# Side-chain substitutions in a minibinder against a Strombidinopsis PDZ protein

This site posed the problem of covering exposed nonpolar side chains while accommodating the acidic and basic groups around them. The target was a PDZ domain-containing protein from Strombidinopsis acuminata, and the binder an 82-residue minibinder. Every structure and binding outcome described here was computed, not measured.

Target sequence: MGAACCAGEDGGGGAQLSELKAAPPEKIDYGQEAEQTSEYTMVIDFRLPDGSCQKSSFTRRPLGLDIDKKMPMTTMRVRDGSAGQAAGVEVGWVIEAIQGQSIEGMDFKDAYEVLKKASADLAEQSP

Starting binder: NNHAGYGFPYGKLSSAVIERALDRFAAALRLFRAEPFSRSERFRRLREIYRDAARLVTTPEEREDLDDIQIFFVRLVLAMPQ

Modelled complex:
Amino acid sequence: MGAACCAGEDGGGGAQLSELKAAPPEKIDYGQEAEQTSEYTMVIDFRLPDGSCQKSSFTRRPLGLDIDKKMPMTTMRVRDGSAGQAAGVEVGWVIEAIQGQSIEGMDFKDAYEVLKKASADLAEQSP
Amino acid sequence: NNHAGYGFPYGKLSSAVIERALDRFAAALRLFRAEPFSRSERFRRLREIYRDAARLVTTPEEREDLDDIQIFFVRLVLAMPQ
Repeated sequence: MGAACCAGEDGGGGAQLSELKAAPPEKIDYGQEAEQTSEYTMVIDFRLPDGSCQKSSFTRRPLGLDIDKKMPMTTMRVRDGSAGQAAGVEVGWVIEAIQGQSIEGMDFKDAYEVLKKASADLAEQSP
Repeated sequence: NNHAGYGFPYGKLSSAVIERALDRFAAALRLFRAEPFSRSERFRRLREIYRDAARLVTTPEEREDLDDIQIFFVRLVLAMPQ
């Protein structure tokens, strides 16, 4: 599904790995709720002032981004020490999509709701 | 939302570092109005001014003032024609 992040020459992979597989011991249980240390990641697509695009990934809230209260949703401030700063977000960057959902054509209220809902799943950063 | 409350009168700013930063932001805006700059170049210059000042900031009050000044000038750049 979304595993095509590297158009690797090895996209199919696998044929020789199945050759390495001996008899499986047993197993197979999907019911494990492993201690999930791989955190939920929210991806925001930004349009930069030079017209280029940047995808940024976040794992913690708050992002520390002060966003203009109108469309287009423009970054007005990046708070020091924030997840937004760590991700390299800068003033003037415009949010175009959140978790792959384009916000083009939405009014601000709807677009902000998309951002708010996606951000709600981020782990909280405690002071 | 206190951002709009800072009109930048003198004597309101928290230190000489912040006063110097305000002077640099204002000078940059005058330059943007006098010469052709792309939006990207305008934001780059504002970020440089912010970064230079941020390295000298030592108190939370200074940080808040610097951030408010940046927001003020970012809005002015956004209002400029392309």

The starting design, which served as the first lead, met the target through helices 2 and 3. Each step was made on the current lead and compared with it.

## Step 1: R63Y and I71Y

Bearing R63Y and I71Y, the binder was predicted to bind much less strongly. In helix 3, Arg63 had made no steady contact, while Ile71 had rested against target Met76 and Arg77. The variant could not be placed reliably. A ring at 71 may have been too bulky, but neither substitution was tested alone.

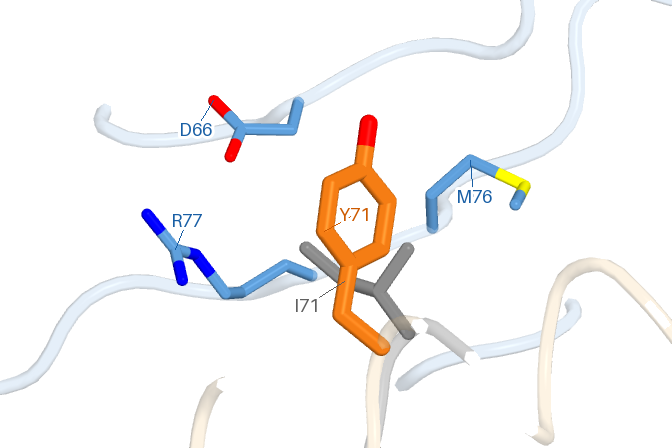
I71Y beside target Asp66, Met76 and Arg77, with the old side chain gray, the new one orange and target residues blue. In every panel, a dashed line is a polar contact in that particular model; the text follows the consensus of the predictions, so the two can differ.

## Step 2: F43Y and R75L

With F43Y and R75L applied, predicted binding went sharply down. Phe43 in helix 2 had covered target Pro49, Val91 and Gly92, and Arg75 in helix 3 had touched target Met76 and formed a salt bridge with target Asp68. No dependable pose emerged. Adding a hydroxyl over a nonpolar patch and removing a charge pair were both plausible costs.

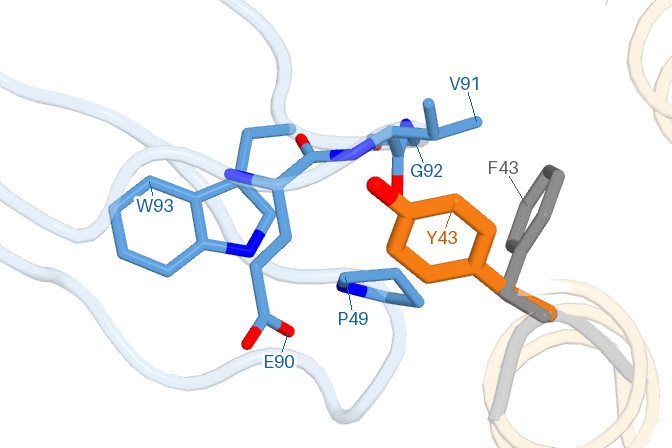
F43Y, overlaid on the earlier pose, with target Pro49, Glu90, Val91, Gly92 and Trp93.

## Step 3: Q70F and L78K

Modelled engagement by the Q70F and L78K variant waned greatly. In helix 3, Gln70 had only grazed target Val91, whereas Leu78 had lain against target Thr74 and Met76. The variant's position was uncertain. Lysine may have suited that surface poorly, though the new ring could also have interfered.

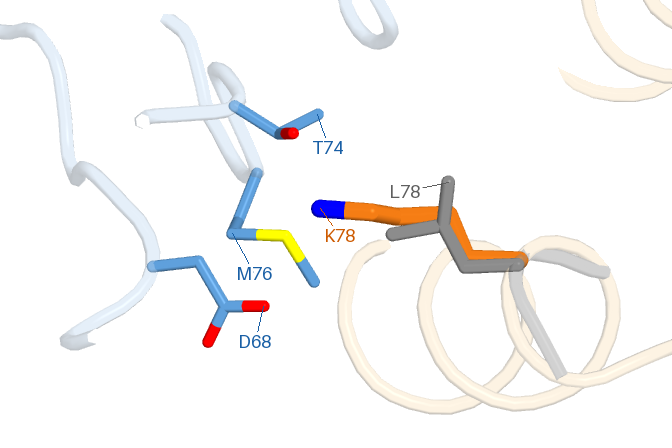
L78K, overlaid on the earlier pose, with target Asp68, Thr74 and Met76.

## Step 4: R47A and V74K

Assessed together, R47A and V74K left the binder far behind the current lead in predicted binding. Arg47 in helix 2 had paired with target Glu90, and Val74 in helix 3 had contacted target Met76 and Val91. Alanine removed a salt bridge and lysine brought charge to a hydrophobic spot, but without a credible pose their effects could not be separated.

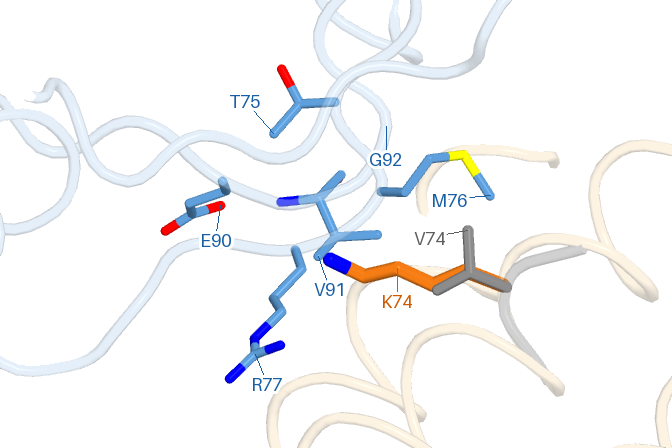
V74K, overlaid on the earlier pose, with target Thr75, Met76, Arg77, Glu90, Val91 and Gly92.

## Step 5: V74R

For V74R, the model expected binding to fall steeply. This substitution alone left the binder without a convincing placement. A long, charged side chain probably could not fit where valine had nestled against target Met76 and Val91.

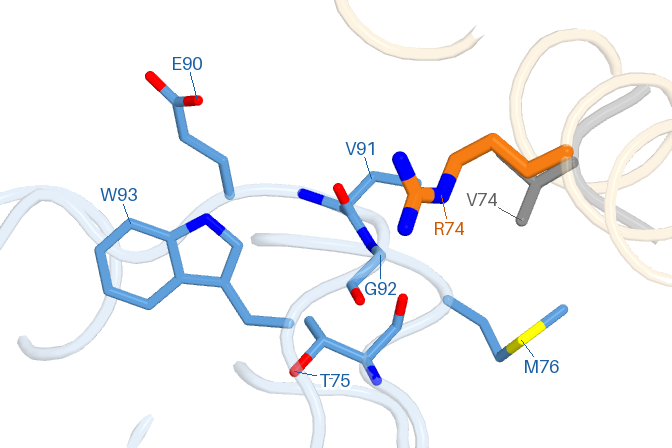
V74R, overlaid on the earlier pose, with target Thr75, Met76, Glu90, Val91, Gly92 and Trp93.

## Step 6: V74T

The sequence containing V74T was predicted to bind more loosely. Thr74 still touched target Met76 and Val91, although the pose shifted. Threonine has nearly the shape of valine, with a hydroxyl replacing a methyl, so the loss suggested that nonpolar character mattered here as well as size.

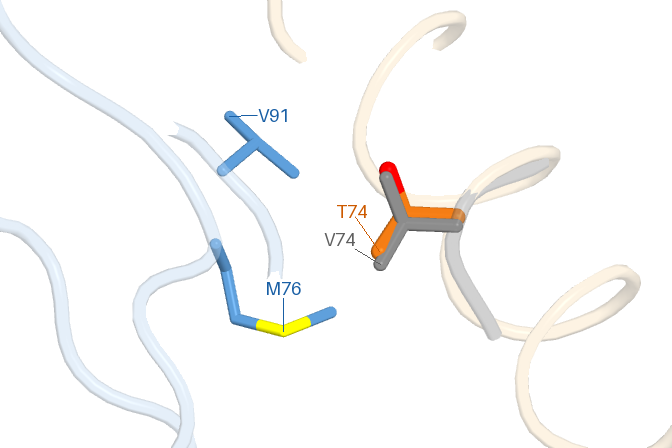
V74T with target Met76 and Val91, the old binder overlaid on the new pose.

## Step 7: I71V and V74I

Bearing I71V and V74I, the binder bound much less strongly in the prediction and had no reliable pose. The pair removed a carbon beside target Met76 and Arg77 and added one beside target Met76 and Val91. Both positions stayed hydrophobic, which pointed to a close steric fit at one or both.

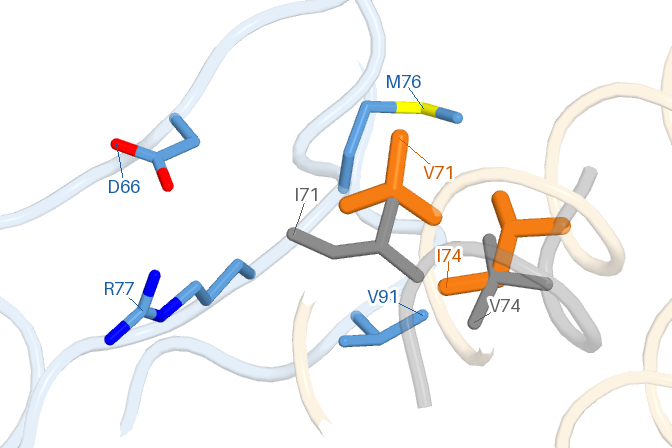
V74I and I71V with target Asp66, Met76, Arg77 and Val91.

## Step 8: F43P

When F43P was applied, computed binding dropped a long way, and the complex became uncertain. Proline removed the ring that had spanned target Pro49, Val91 and Gly92. Lacking a backbone NH, it may also have distorted helix 2.

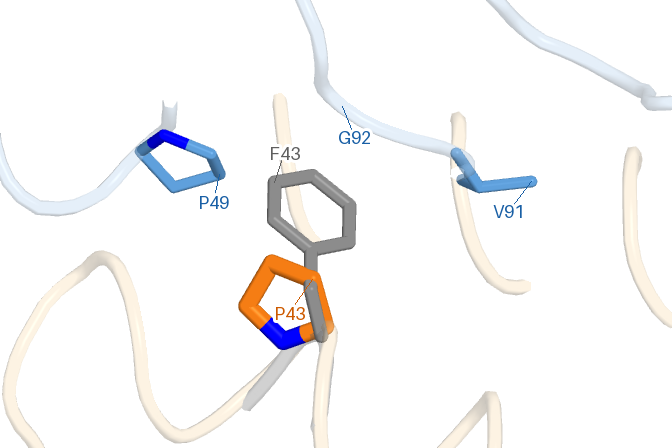
F43P, overlaid on the earlier pose, with target Pro49, Val91 and Gly92.

## Step 9: R47E

Predicted engagement by the R47E variant weakened, and no trustworthy pose was found. Charge reversal removed the salt bridge to target Glu90 and may have introduced repulsion in this arrangement of the helices. The starting design remained the current lead.

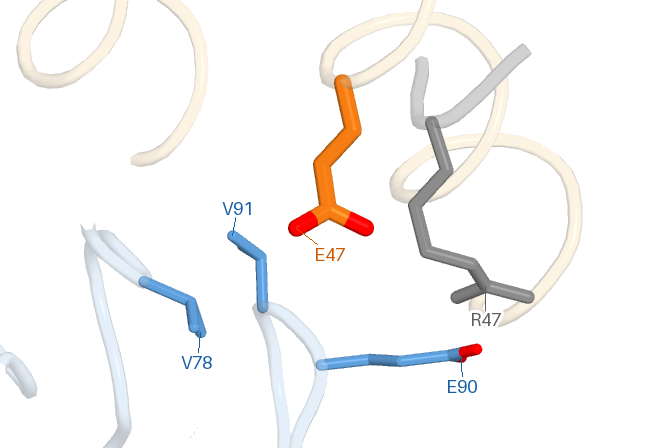
R47E with target Val78, Glu90 and Val91.

## Step 10: R39L and I71E

The binder with R39L and I71E outperformed the current lead in predicted binding. Leu39 in helix 2 contacted target Pro49, as arginine had. Glu71 kept contact with target Met76 and formed a salt bridge with target Arg77, despite lying near the like charge of target Asp66. The binder's own Asp68 also paired with that arginine. Better charge matching and a more hydrophobic partner for the proline could both have helped. Both substitutions were carried forward.

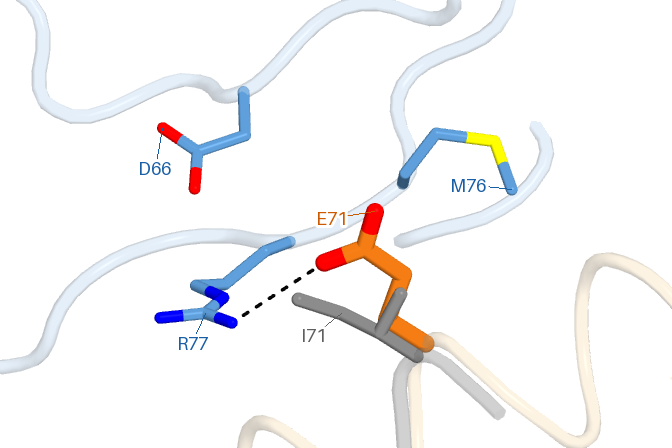
I71E with target Asp66, Met76 and Arg77.

## Step 11: L39R

For the reversion L39R, the model expected a large fall in binding. Arg39 still touched target Pro49, but binder Ser40 lost that proline and binder Leu78 lost target Met76. Binder Arg75 came near the like charge of target Lys70, while Glu71 moved away from target Asp66. Leucine therefore mattered in this background, perhaps by seating the helices better, and it was retained.

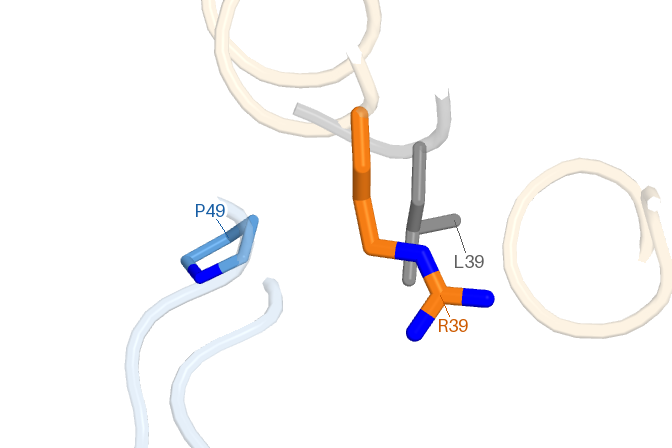
L39R with target Pro49.

## Step 12: F43L and E71D

The sequence containing F43L and E71D bound far more loosely in the model. Leu43 reached target Pro49 but no longer Val91 or Gly92. Asp71 merely brushed target Met76, and both it and binder Asp68 lacked the earlier salt bridges to target Arg77. Each smaller side chain seemed to fall short, though their shares of the loss were unknown.

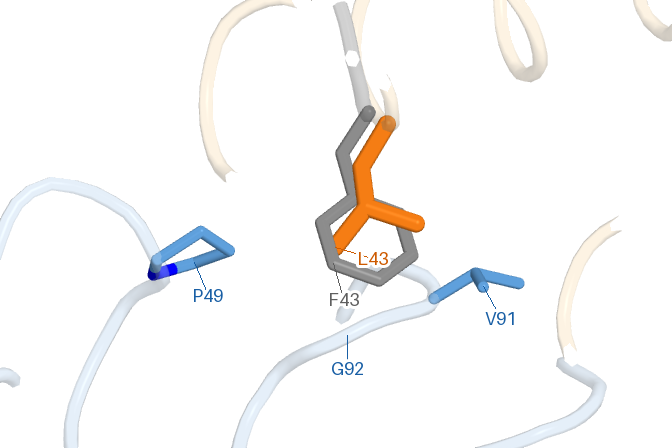
F43L with target Pro49, Val91 and Gly92.

## Step 13: S40M and Q70Y

Bearing S40M and Q70Y, the binder was expected to bind much less strongly. Ser40 in helix 2 had sat against the target loop at Pro49 and Asp50, and Gln70 had lightly touched target Val91. The variant had no well-defined pose. Either larger side chain might have crowded the interface.

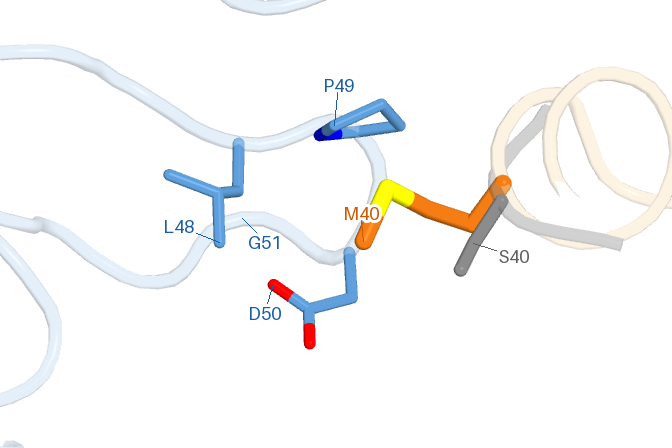
S40M, overlaid on the earlier pose, with target Leu48, Pro49, Asp50 and Gly51.

## Step 14: D67W and L78H

With D67W and L78H applied, predicted binding went down heavily, and the binder could not be positioned with confidence. Tryptophan removed a helix 3 acid that had lain against target Arg77, while histidine put a polar ring where leucine had met target Thr74 and Met76. Either could have been responsible.

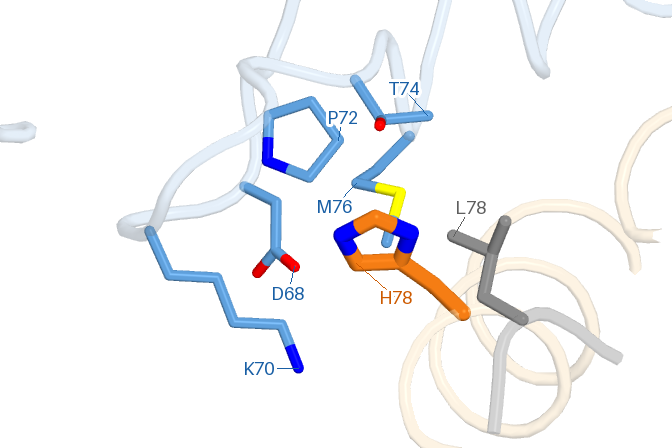
L78H with target Asp68, Lys70, Pro72, Thr74 and Met76.

## Step 15: L39R and R47D

Modelled engagement by the L39R and R47D variant intensified. Arg39 kept the contact with target Pro49. Asp47 gave up the salt bridge to target Glu90 and settled against target Val91, while binder Arg44 took over the Glu90 pairing. Binder Tyr50 now touched target Arg77, and binder Arg51 hydrogen-bonded to the backbone of target Val78. Binder Ser40 lost target Pro49 and Asp50, and binder Asp68 lost target Arg77.

Because L39R alone had hurt this same lead, the predicted gain pointed to Asp47, whose short side chain may have let helix 2 reseat. Glutamate at 47 had fared worse, but it is longer and was tried before Glu71 was present, so negative charge alone was not an explanation. Both substitutions were carried forward.

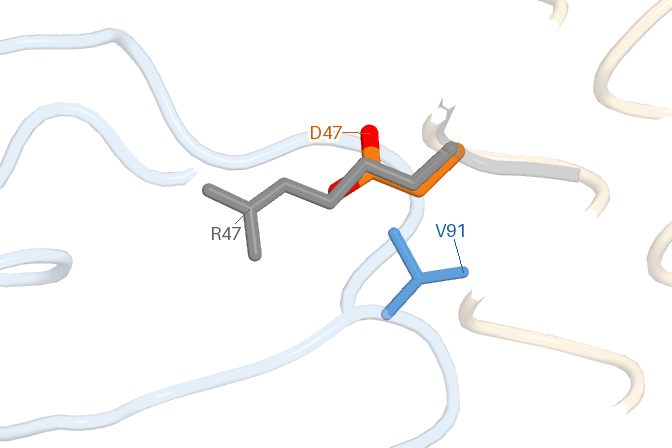
R47D with target Val91, the old binder overlaid on the new pose.

## Step 16: E71S

Assessed alone, E71S put the binder ahead of the current lead in predicted binding, and it was kept. Glu71 had contacted target Met76 and formed a salt bridge with target Arg77, whereas Ser71 hydrogen-bonded to that arginine. Binder Asp67 gained a backbone hydrogen bond with the same residue, although it came near target Asp66. The small serine may have allowed helix 3 a closer fit that outweighed the lost salt bridge.

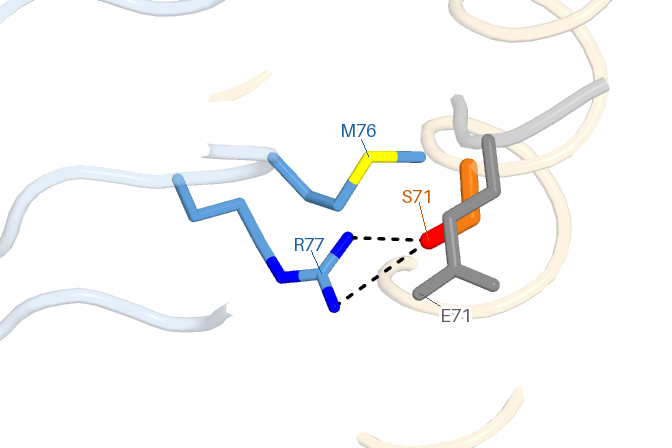
E71S with target Met76 and Arg77.

## The final design

The best design came from step 16 and differed from the start only by R47D and E71S. It was predicted to bind far better, with a confidently modelled interface.

Final binder: NNHAGYGFPYGKLSSAVIERALDRFAAALRLFRAEPFSRSERFRRLDEIYRDAARLVTTPEEREDLDDIQSFFVRLVLAMPQ

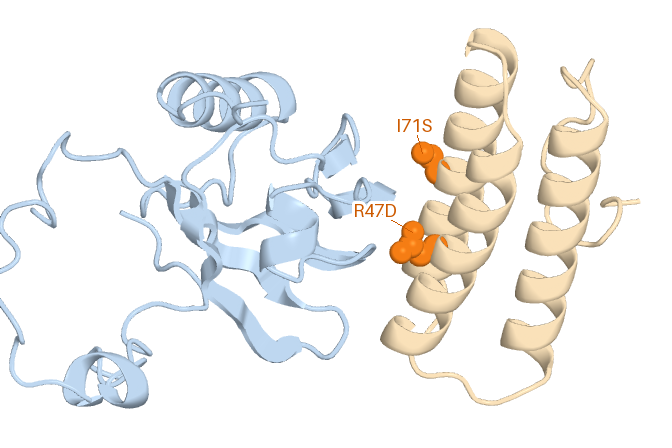
The final complex, with the target pale blue, the binder pale orange and side chains that differ from the start as orange spheres.

## What the target wanted from a binder

The predictions favored a closely fitted hydrophobic center, with binder Phe43 across target Pro49, Val91 and Gly92, and binder Val74 against target Met76 and Val91. Binder Leu78 extended this surface to target Thr74, although it was never varied alone.

Around that center, they favored short, polar side chains at binder positions 47 and 71. In the final model, target Arg77 was surrounded by binder Tyr50, Asp67, Gln70 and Ser71, and Gln70 also hydrogen-bonded to the backbone of target Met76. Binder Arg44, Arg51 and Arg75 paired with target Glu90, Asp80 and Asp68, respectively.

The predictions disfavored polar or charged residues at binder position 74 and proline at 43. Bulkier residues at 40, 67, 70 and 71 also fared poorly, though only in paired substitutions. Individual salt bridges proved replaceable, and the value of position 39 depended on the rest of the interface, so a substitution that had lost in one background could still belong in another.